# Fitting a minibinder to a pilus assembly protein

The surface this binder covers is a short, exposed strand and the helical segments on either side of it, on a pilus assembly protein from Pseudomonadota. The 63-residue minibinder lays its first helix across the patch and pairs its third strand with the target's strand. All structures and binding effects described here are predicted, not measured.

Target sequence, possibly a single domain: MKYAICATLLLSLSGCLTMSGEYTVTAHDASGAQITKLGTFTAEGHNIYPIRNAFCLNAPGATVIIRDARTGEELRSESPYHCR

Starting binder: QIKFKSKAAQQAYEILKQDFESNGDDDFEFEIEEVEDSKGTYYRIIVIRKAKGEEFIFRRRPQ

The predicted pose of the binder on its target:
């Protein structure tokens, strides 16, 4: 009837990891070389998608690579992304 | 008219506007700030969709 209100906030901290960090976004040509005129963008979370889309509009057919900005590790669920 | 402090700032704008204006929607405002840190110069870009109040924040390091 009362007091099932427990301090379980500590457990909820572990569940919020997807797309929570910063990521770098680069575009690469068919040879795998970075398209240097586009440079390297960094964004948090879902803000990577406007960058990816802009890269694909600027360089149709490119491959977009998305990496964790802290570790350099490729974000495998979203990278590589092949522009049409 | 947007005035840019450098060619690199203009380049960041030109790249990003492709997506934000791709379907003819001109309702975006861009603010670009040049920032110096221990790794060199980067550009902080803030894009605001005025009609909806959406805000997007990016950083760019030119090559």

Edits always refer to the binder, and each variant is built from and compared with the best design so far.

## L16K and Q18L

In the binder's first helix, L16 rests against target F41 and Q18 against target L57. The calculation strongly disfavors this pair of edits, and no reliable complex emerges. Placing a charged lysine against an aromatic ring is a plausible cause, although neither edit is tested alone.

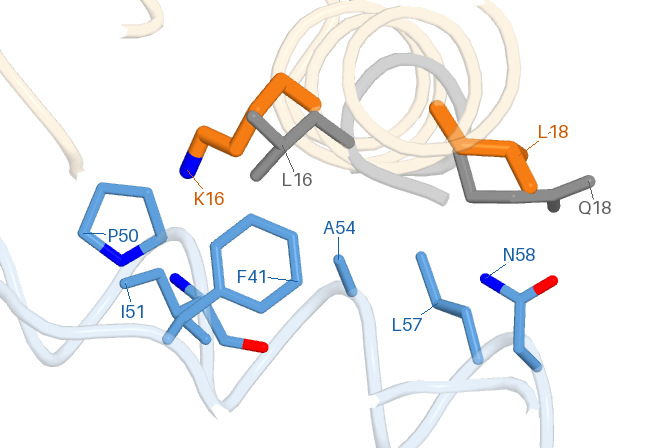
L16K and Q18L near target F41 and L57, with old side chains gray, new ones orange and target residues blue. In every panel, a dashed line is a polar contact in that particular model; the description keeps to bonds found in a majority of the models.

## F56L and R60W

On the third strand, F56 grazes target N47 and P50, while R60 touches target F41 and hydrogen-bonds to the backbone of K37 and L38. The modelled interface improves, and both edits carry forward.

L56 settles against target N47. W60 keeps the bond to target L38 and covers L38, G39 and F41. Tryptophan probably suits this spot by combining a broad nonpolar face with a hydrogen-bond donor, but either edit could supply the gain.

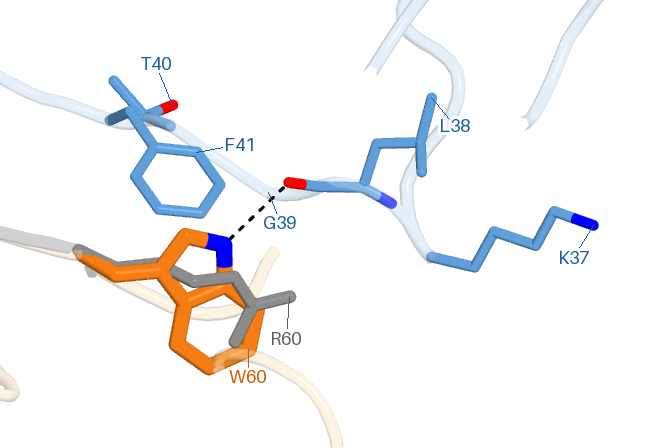
R60W beside target L38, G39 and F41.

## I15Y, L16Y and I57G

I15 contacts target L38, F41 and F55, and its backbone bonds to target N58. L16 touches target F41, and strand residue I57 skims target A43 and N47. The modelled interface deteriorates sharply, leaving no dependable placement. The tyrosines may crowd the hydrophobic patch, and glycine may loosen the strand.

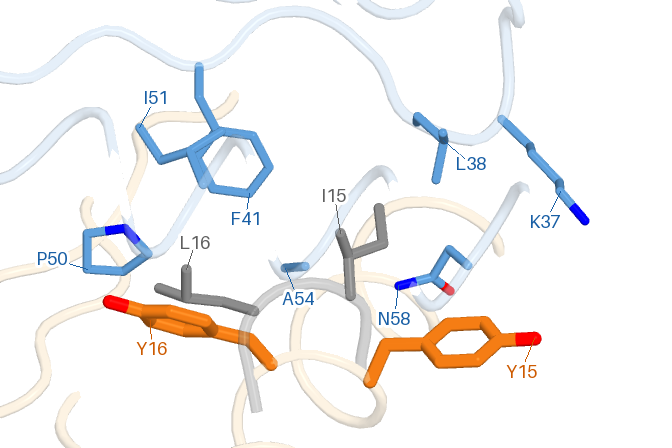
I15Y and L16Y laid onto the earlier design's pose, near target L38 and F41.

## D19I, F20K and L56I

D19 lies against target P50, N53 and A54, F20 against target P50, and L56 against target N47. This variant is disfavored. I56 keeps its contact, but I19 loses target N53, K20 finds no steady partner, and binder F58 leaves target P50. Poorer coverage of the proline may contribute.

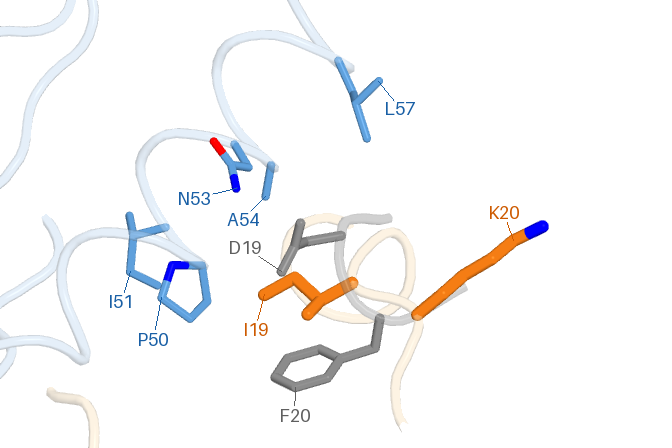
D19I and F20K near target P50, N53 and A54.

## Q11I, L16V and F20V

Helix residue Q11 hydrogen-bonds to the backbone of target K37, while L16 and F20 touch target F41 and P50, respectively. The modelled interface deteriorates. V16 still reaches target F41, but V20 has no stable contact, and the bonds to target K37 and N58 disappear. Isoleucine's side chain cannot hydrogen-bond, and these beta-branched residues may also weaken the helix.

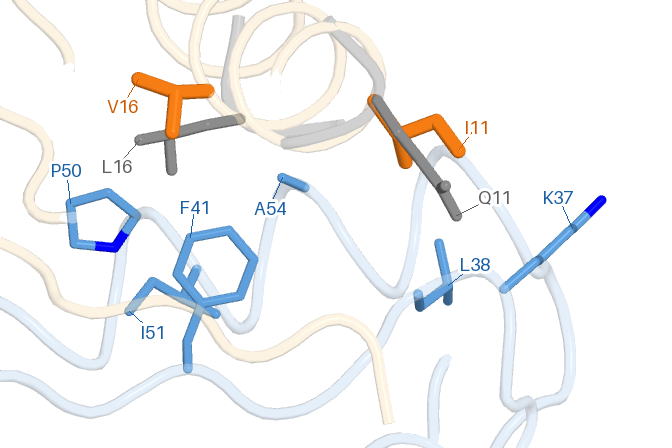
L16V and Q11I near target K37 and F41.

## L16M and Q18H

L16 touches target F41, and Q18 now meets target L57 and N58. The calculation disfavors the replacements. M16 extends its reach to target P50 and I51, but H18 keeps only target L57, and binder L56 loses target N47. Those losses may outweigh methionine's extra reach.

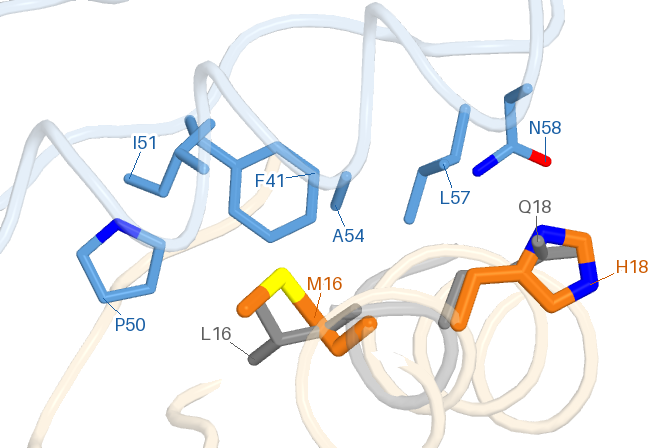
L16M and Q18H with target F41, P50, I51 and L57.

## R59K and R61I

R59 forms a salt bridge with target E22 and leans on T42. The backbones of R59 and R61 pair with target T42 and T40. The modelled interface is about as good as before, so the edits are not kept. Some packing is lost, but the salt bridge and strand pairing survive, presumably because lysine keeps the charge and backbone bonds need no particular side chain.

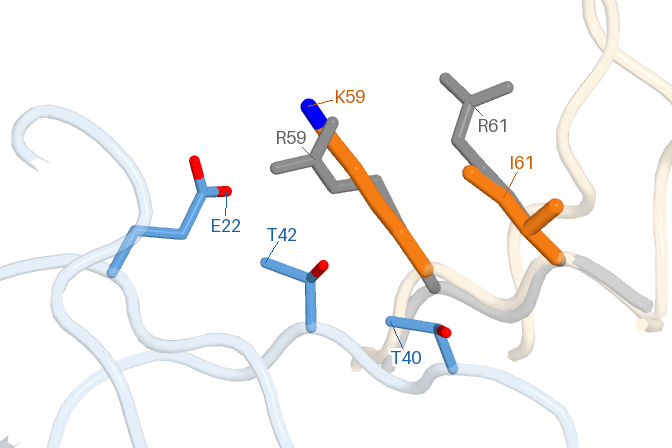
R59K and R61I opposite target E22, T40 and T42.

## D19G and I57T

D19 covers target P50, N53 and A54, whereas I57 only brushes target A43 and N47. The calculation shows no real preference, and neither edit stays. Both new residues make only glancing contact, and binder Q18 replaces I15 in bonding to target N58. The aspartate side chain seems dispensable here.

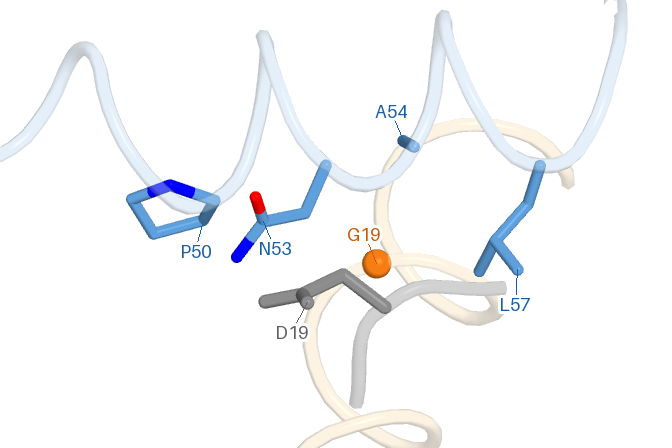
D19G near target P50, N53 and A54.

## I15S and F20V

I15 sits among target L38, F41 and F55, and F20 rests on target P50. The variant is heavily disfavored and cannot be placed reliably. F20V also appears in an earlier, milder setback, which suggests, without proving, that a small polar serine at position 15 does much of the damage.

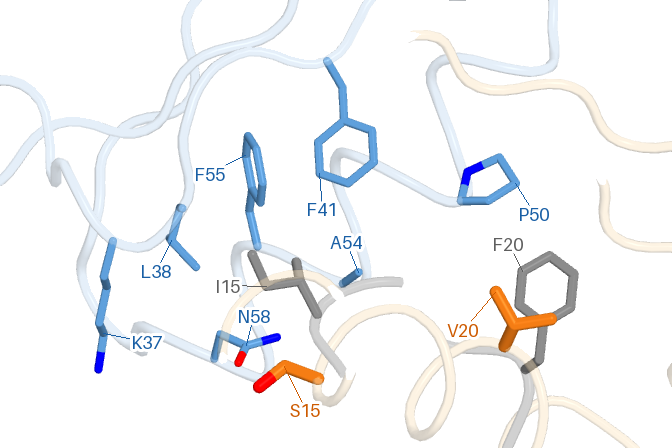
I15S and F20V laid onto the earlier design's pose, near target L38, F41, P50 and F55.

## D19Y and R61H

D19 meets target P50, N53 and A54, and the R61 backbone bonds to target T40. The modelled interface holds level, leaving the best design so far in place. Y19 and H61 reproduce those contacts, though binder F58 loses target P50. Both positions appear tolerant of quite different side chains.

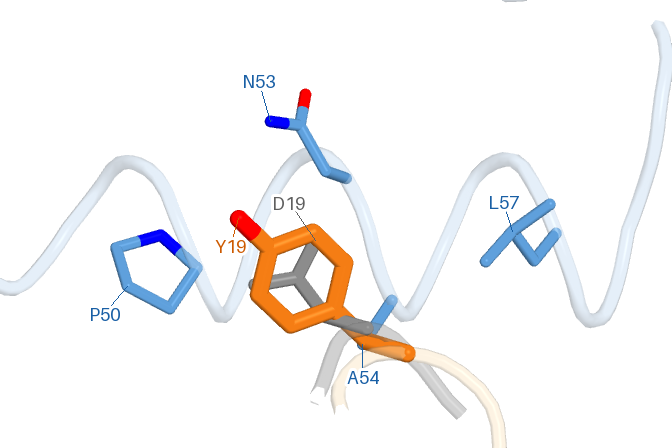
D19Y beside target P50, N53 and A54.

## I15F, I45M and Q63I

I15 contacts target L38, F41 and F55. I45, on the second strand, just reaches target F41, and terminal Q63 touches target T36 and G39. The calculation strongly disfavors the combination.

F15 lies against target L38, A54 and N58, giving up F41 and F55. M45 engages target F41, I63 makes only faint contacts, and binder Q18 and D19 lose packing. Extra bulk may be displacing the helix.

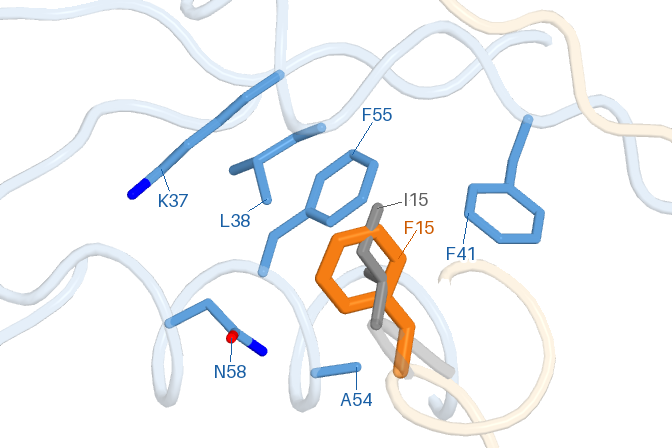
I15F among target L38, F41, A54, F55 and N58.

## L56F, W60Y and R61Y

L56 touches target N47, W60 covers target L38, G39 and F41, and R61 pairs with target T40. The calculation rates this variant about equal, and it is not carried forward. F56 shifts to target P50, Y60 keeps the packing without the bond to target L38, and Y61 adds contact with target T42. Gains and losses may cancel.

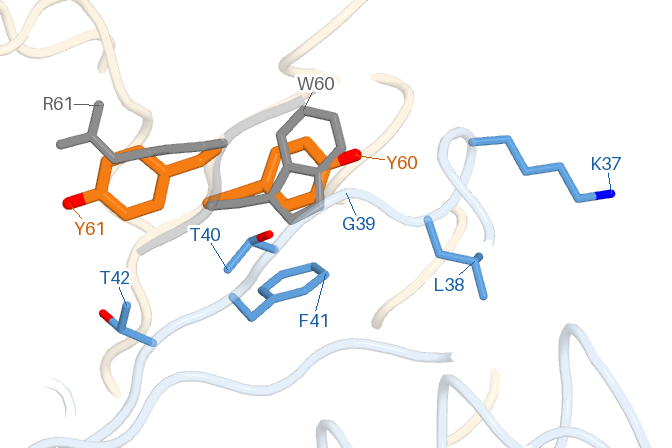
W60Y and R61Y along target L38 through T42.

## I57L and W60Y

I57 skims target A43 and N47, while W60 covers target L38, G39 and F41 and bonds to the L38 backbone. This pair is favored by the calculation and becomes the best design so far.

Binder L57 remains peripheral, and Y60 again keeps the packing without the bond. Binder Q18 leaves target L57 and takes over from I15 in bonding to target N58. These contacts do not readily explain the gain.

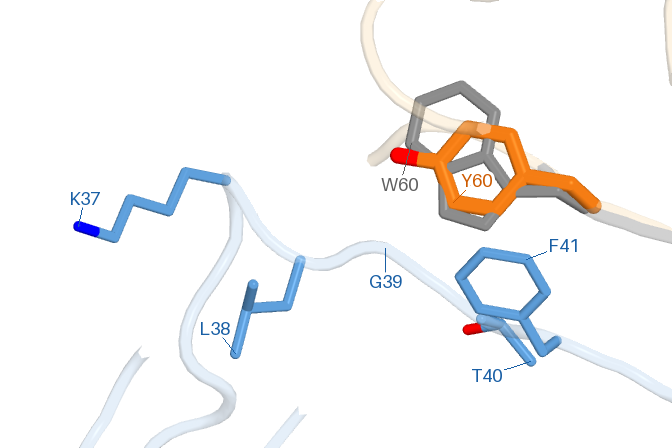
W60Y beside target L38, G39 and F41.

## I15L, D19W and Y60L

I15 and Y60 both touch target L38 and F41, while D19 now hydrogen-bonds to target N53 as well as lying against it. The modelled interface deteriorates. Both leucines keep target F41 but miss L38, W19 retains packing without the bond, and bonds to target Q34, K37 and N58 vanish. Uncovering target L38 and losing polar contacts probably both matter.

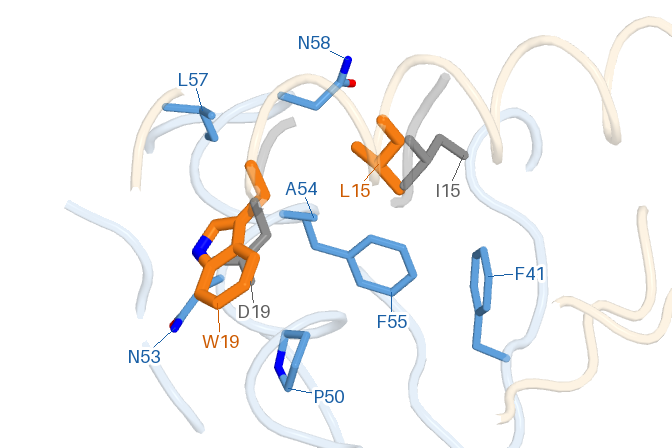
I15L and D19W near target F41, N53, A54 and F55.

## Q11R and Y60W

Q11 bonds to the backbone of target K37, and Y60 lies over target L38, G39 and F41. The calculation disfavors this variant. R11 keeps its bond and W60 regains the one to target L38, so the contacts leave the result unexplained. Repulsion between arginine and target K37 is one possibility.

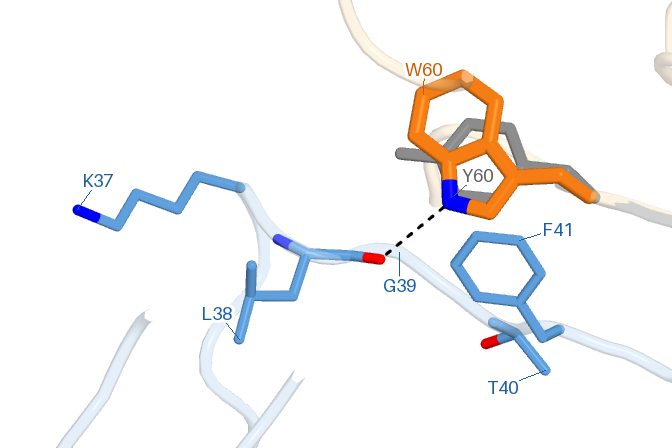
Y60W with target K37, L38 and F41.

## Q18A, D19E and Y60W

Q18 bonds to target N58, D19 bonds to target N53 while touching P50 and A54, and Y60 covers target L38, G39 and F41. The modelled interface improves, and all three edits are kept.

A18 contacts target L57, E19 preserves aspartate's interactions, and W60 bonds to target L38. The I15 backbone regains its bond to target N58. Alanine and glutamate both suit helices, which may help, though no edit can be credited alone.

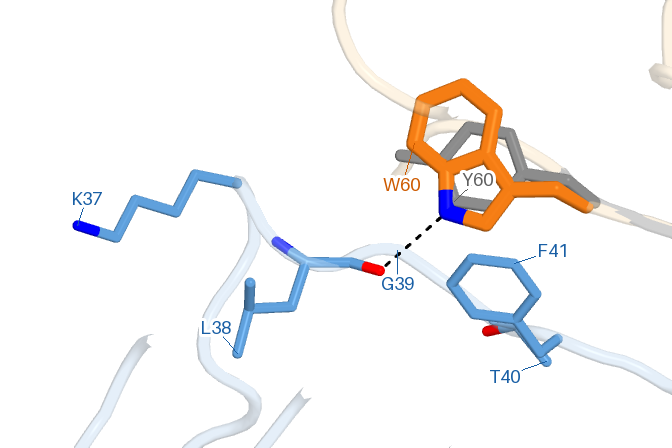
Y60W next to target L38, G39 and F41.

## A18F and I45W

A18 touches target L57, and I45 grazes target F41. The modelled interface deteriorates greatly, so neither edit is kept. F18 stays on target L57 and W45 engages target F41, but I15 loses target L38 and F41, and Q11 loses its bond. As in the I45M variant, added bulk may push I15 off its patch.

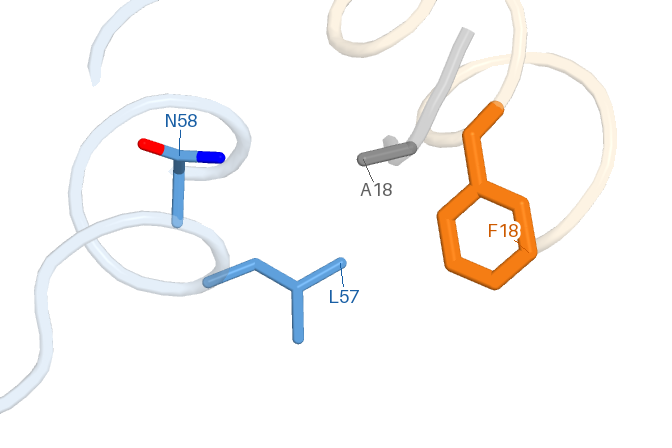
A18F near target L57 and N58.

## What this target wants from a binder

The overall best design carries Q18A, D19E, F56L, I57L and R60W. The calculation strongly favors it over the start and predicts its interface with confidence.

Final sequence: QIKFKSKAAQQAYEILKAEFESNGDDDFEFEIEEVEDSKGTYYRIIVIRKAKGEELLFRWRPQ

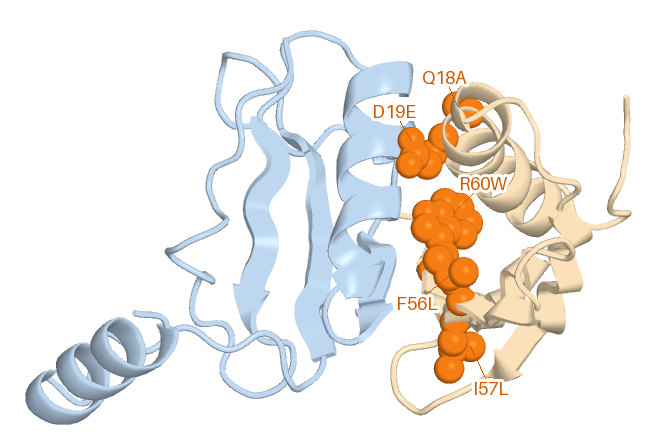
The final complex, with the target pale blue, the binder pale orange and side chains that differ from the start as orange spheres.

The predictions favor a closely fitted hydrophobic center: binder I15 against target L38, F41 and F55, with L16 also on target F41. Every variant that replaces either is disfavored, as are those replacing Q11 or F20, although always alongside other edits. Binder F58, which covers target A43, N47 and I51, is never varied.

Along the strand, they favor tryptophan or tyrosine at binder position 60, backbone pairing with target T40 and T42, and probably a positive residue at 59 facing target E22. Binder positions 19 and 61 accept varied side chains, and alanine at 18 with glutamate at 19 fits the modelled helix well.

The predictions argue against polar or aromatic replacements at binder positions 15 and 16, and against enlarging position 45, where new contact with target F41 coincides with I15 losing it.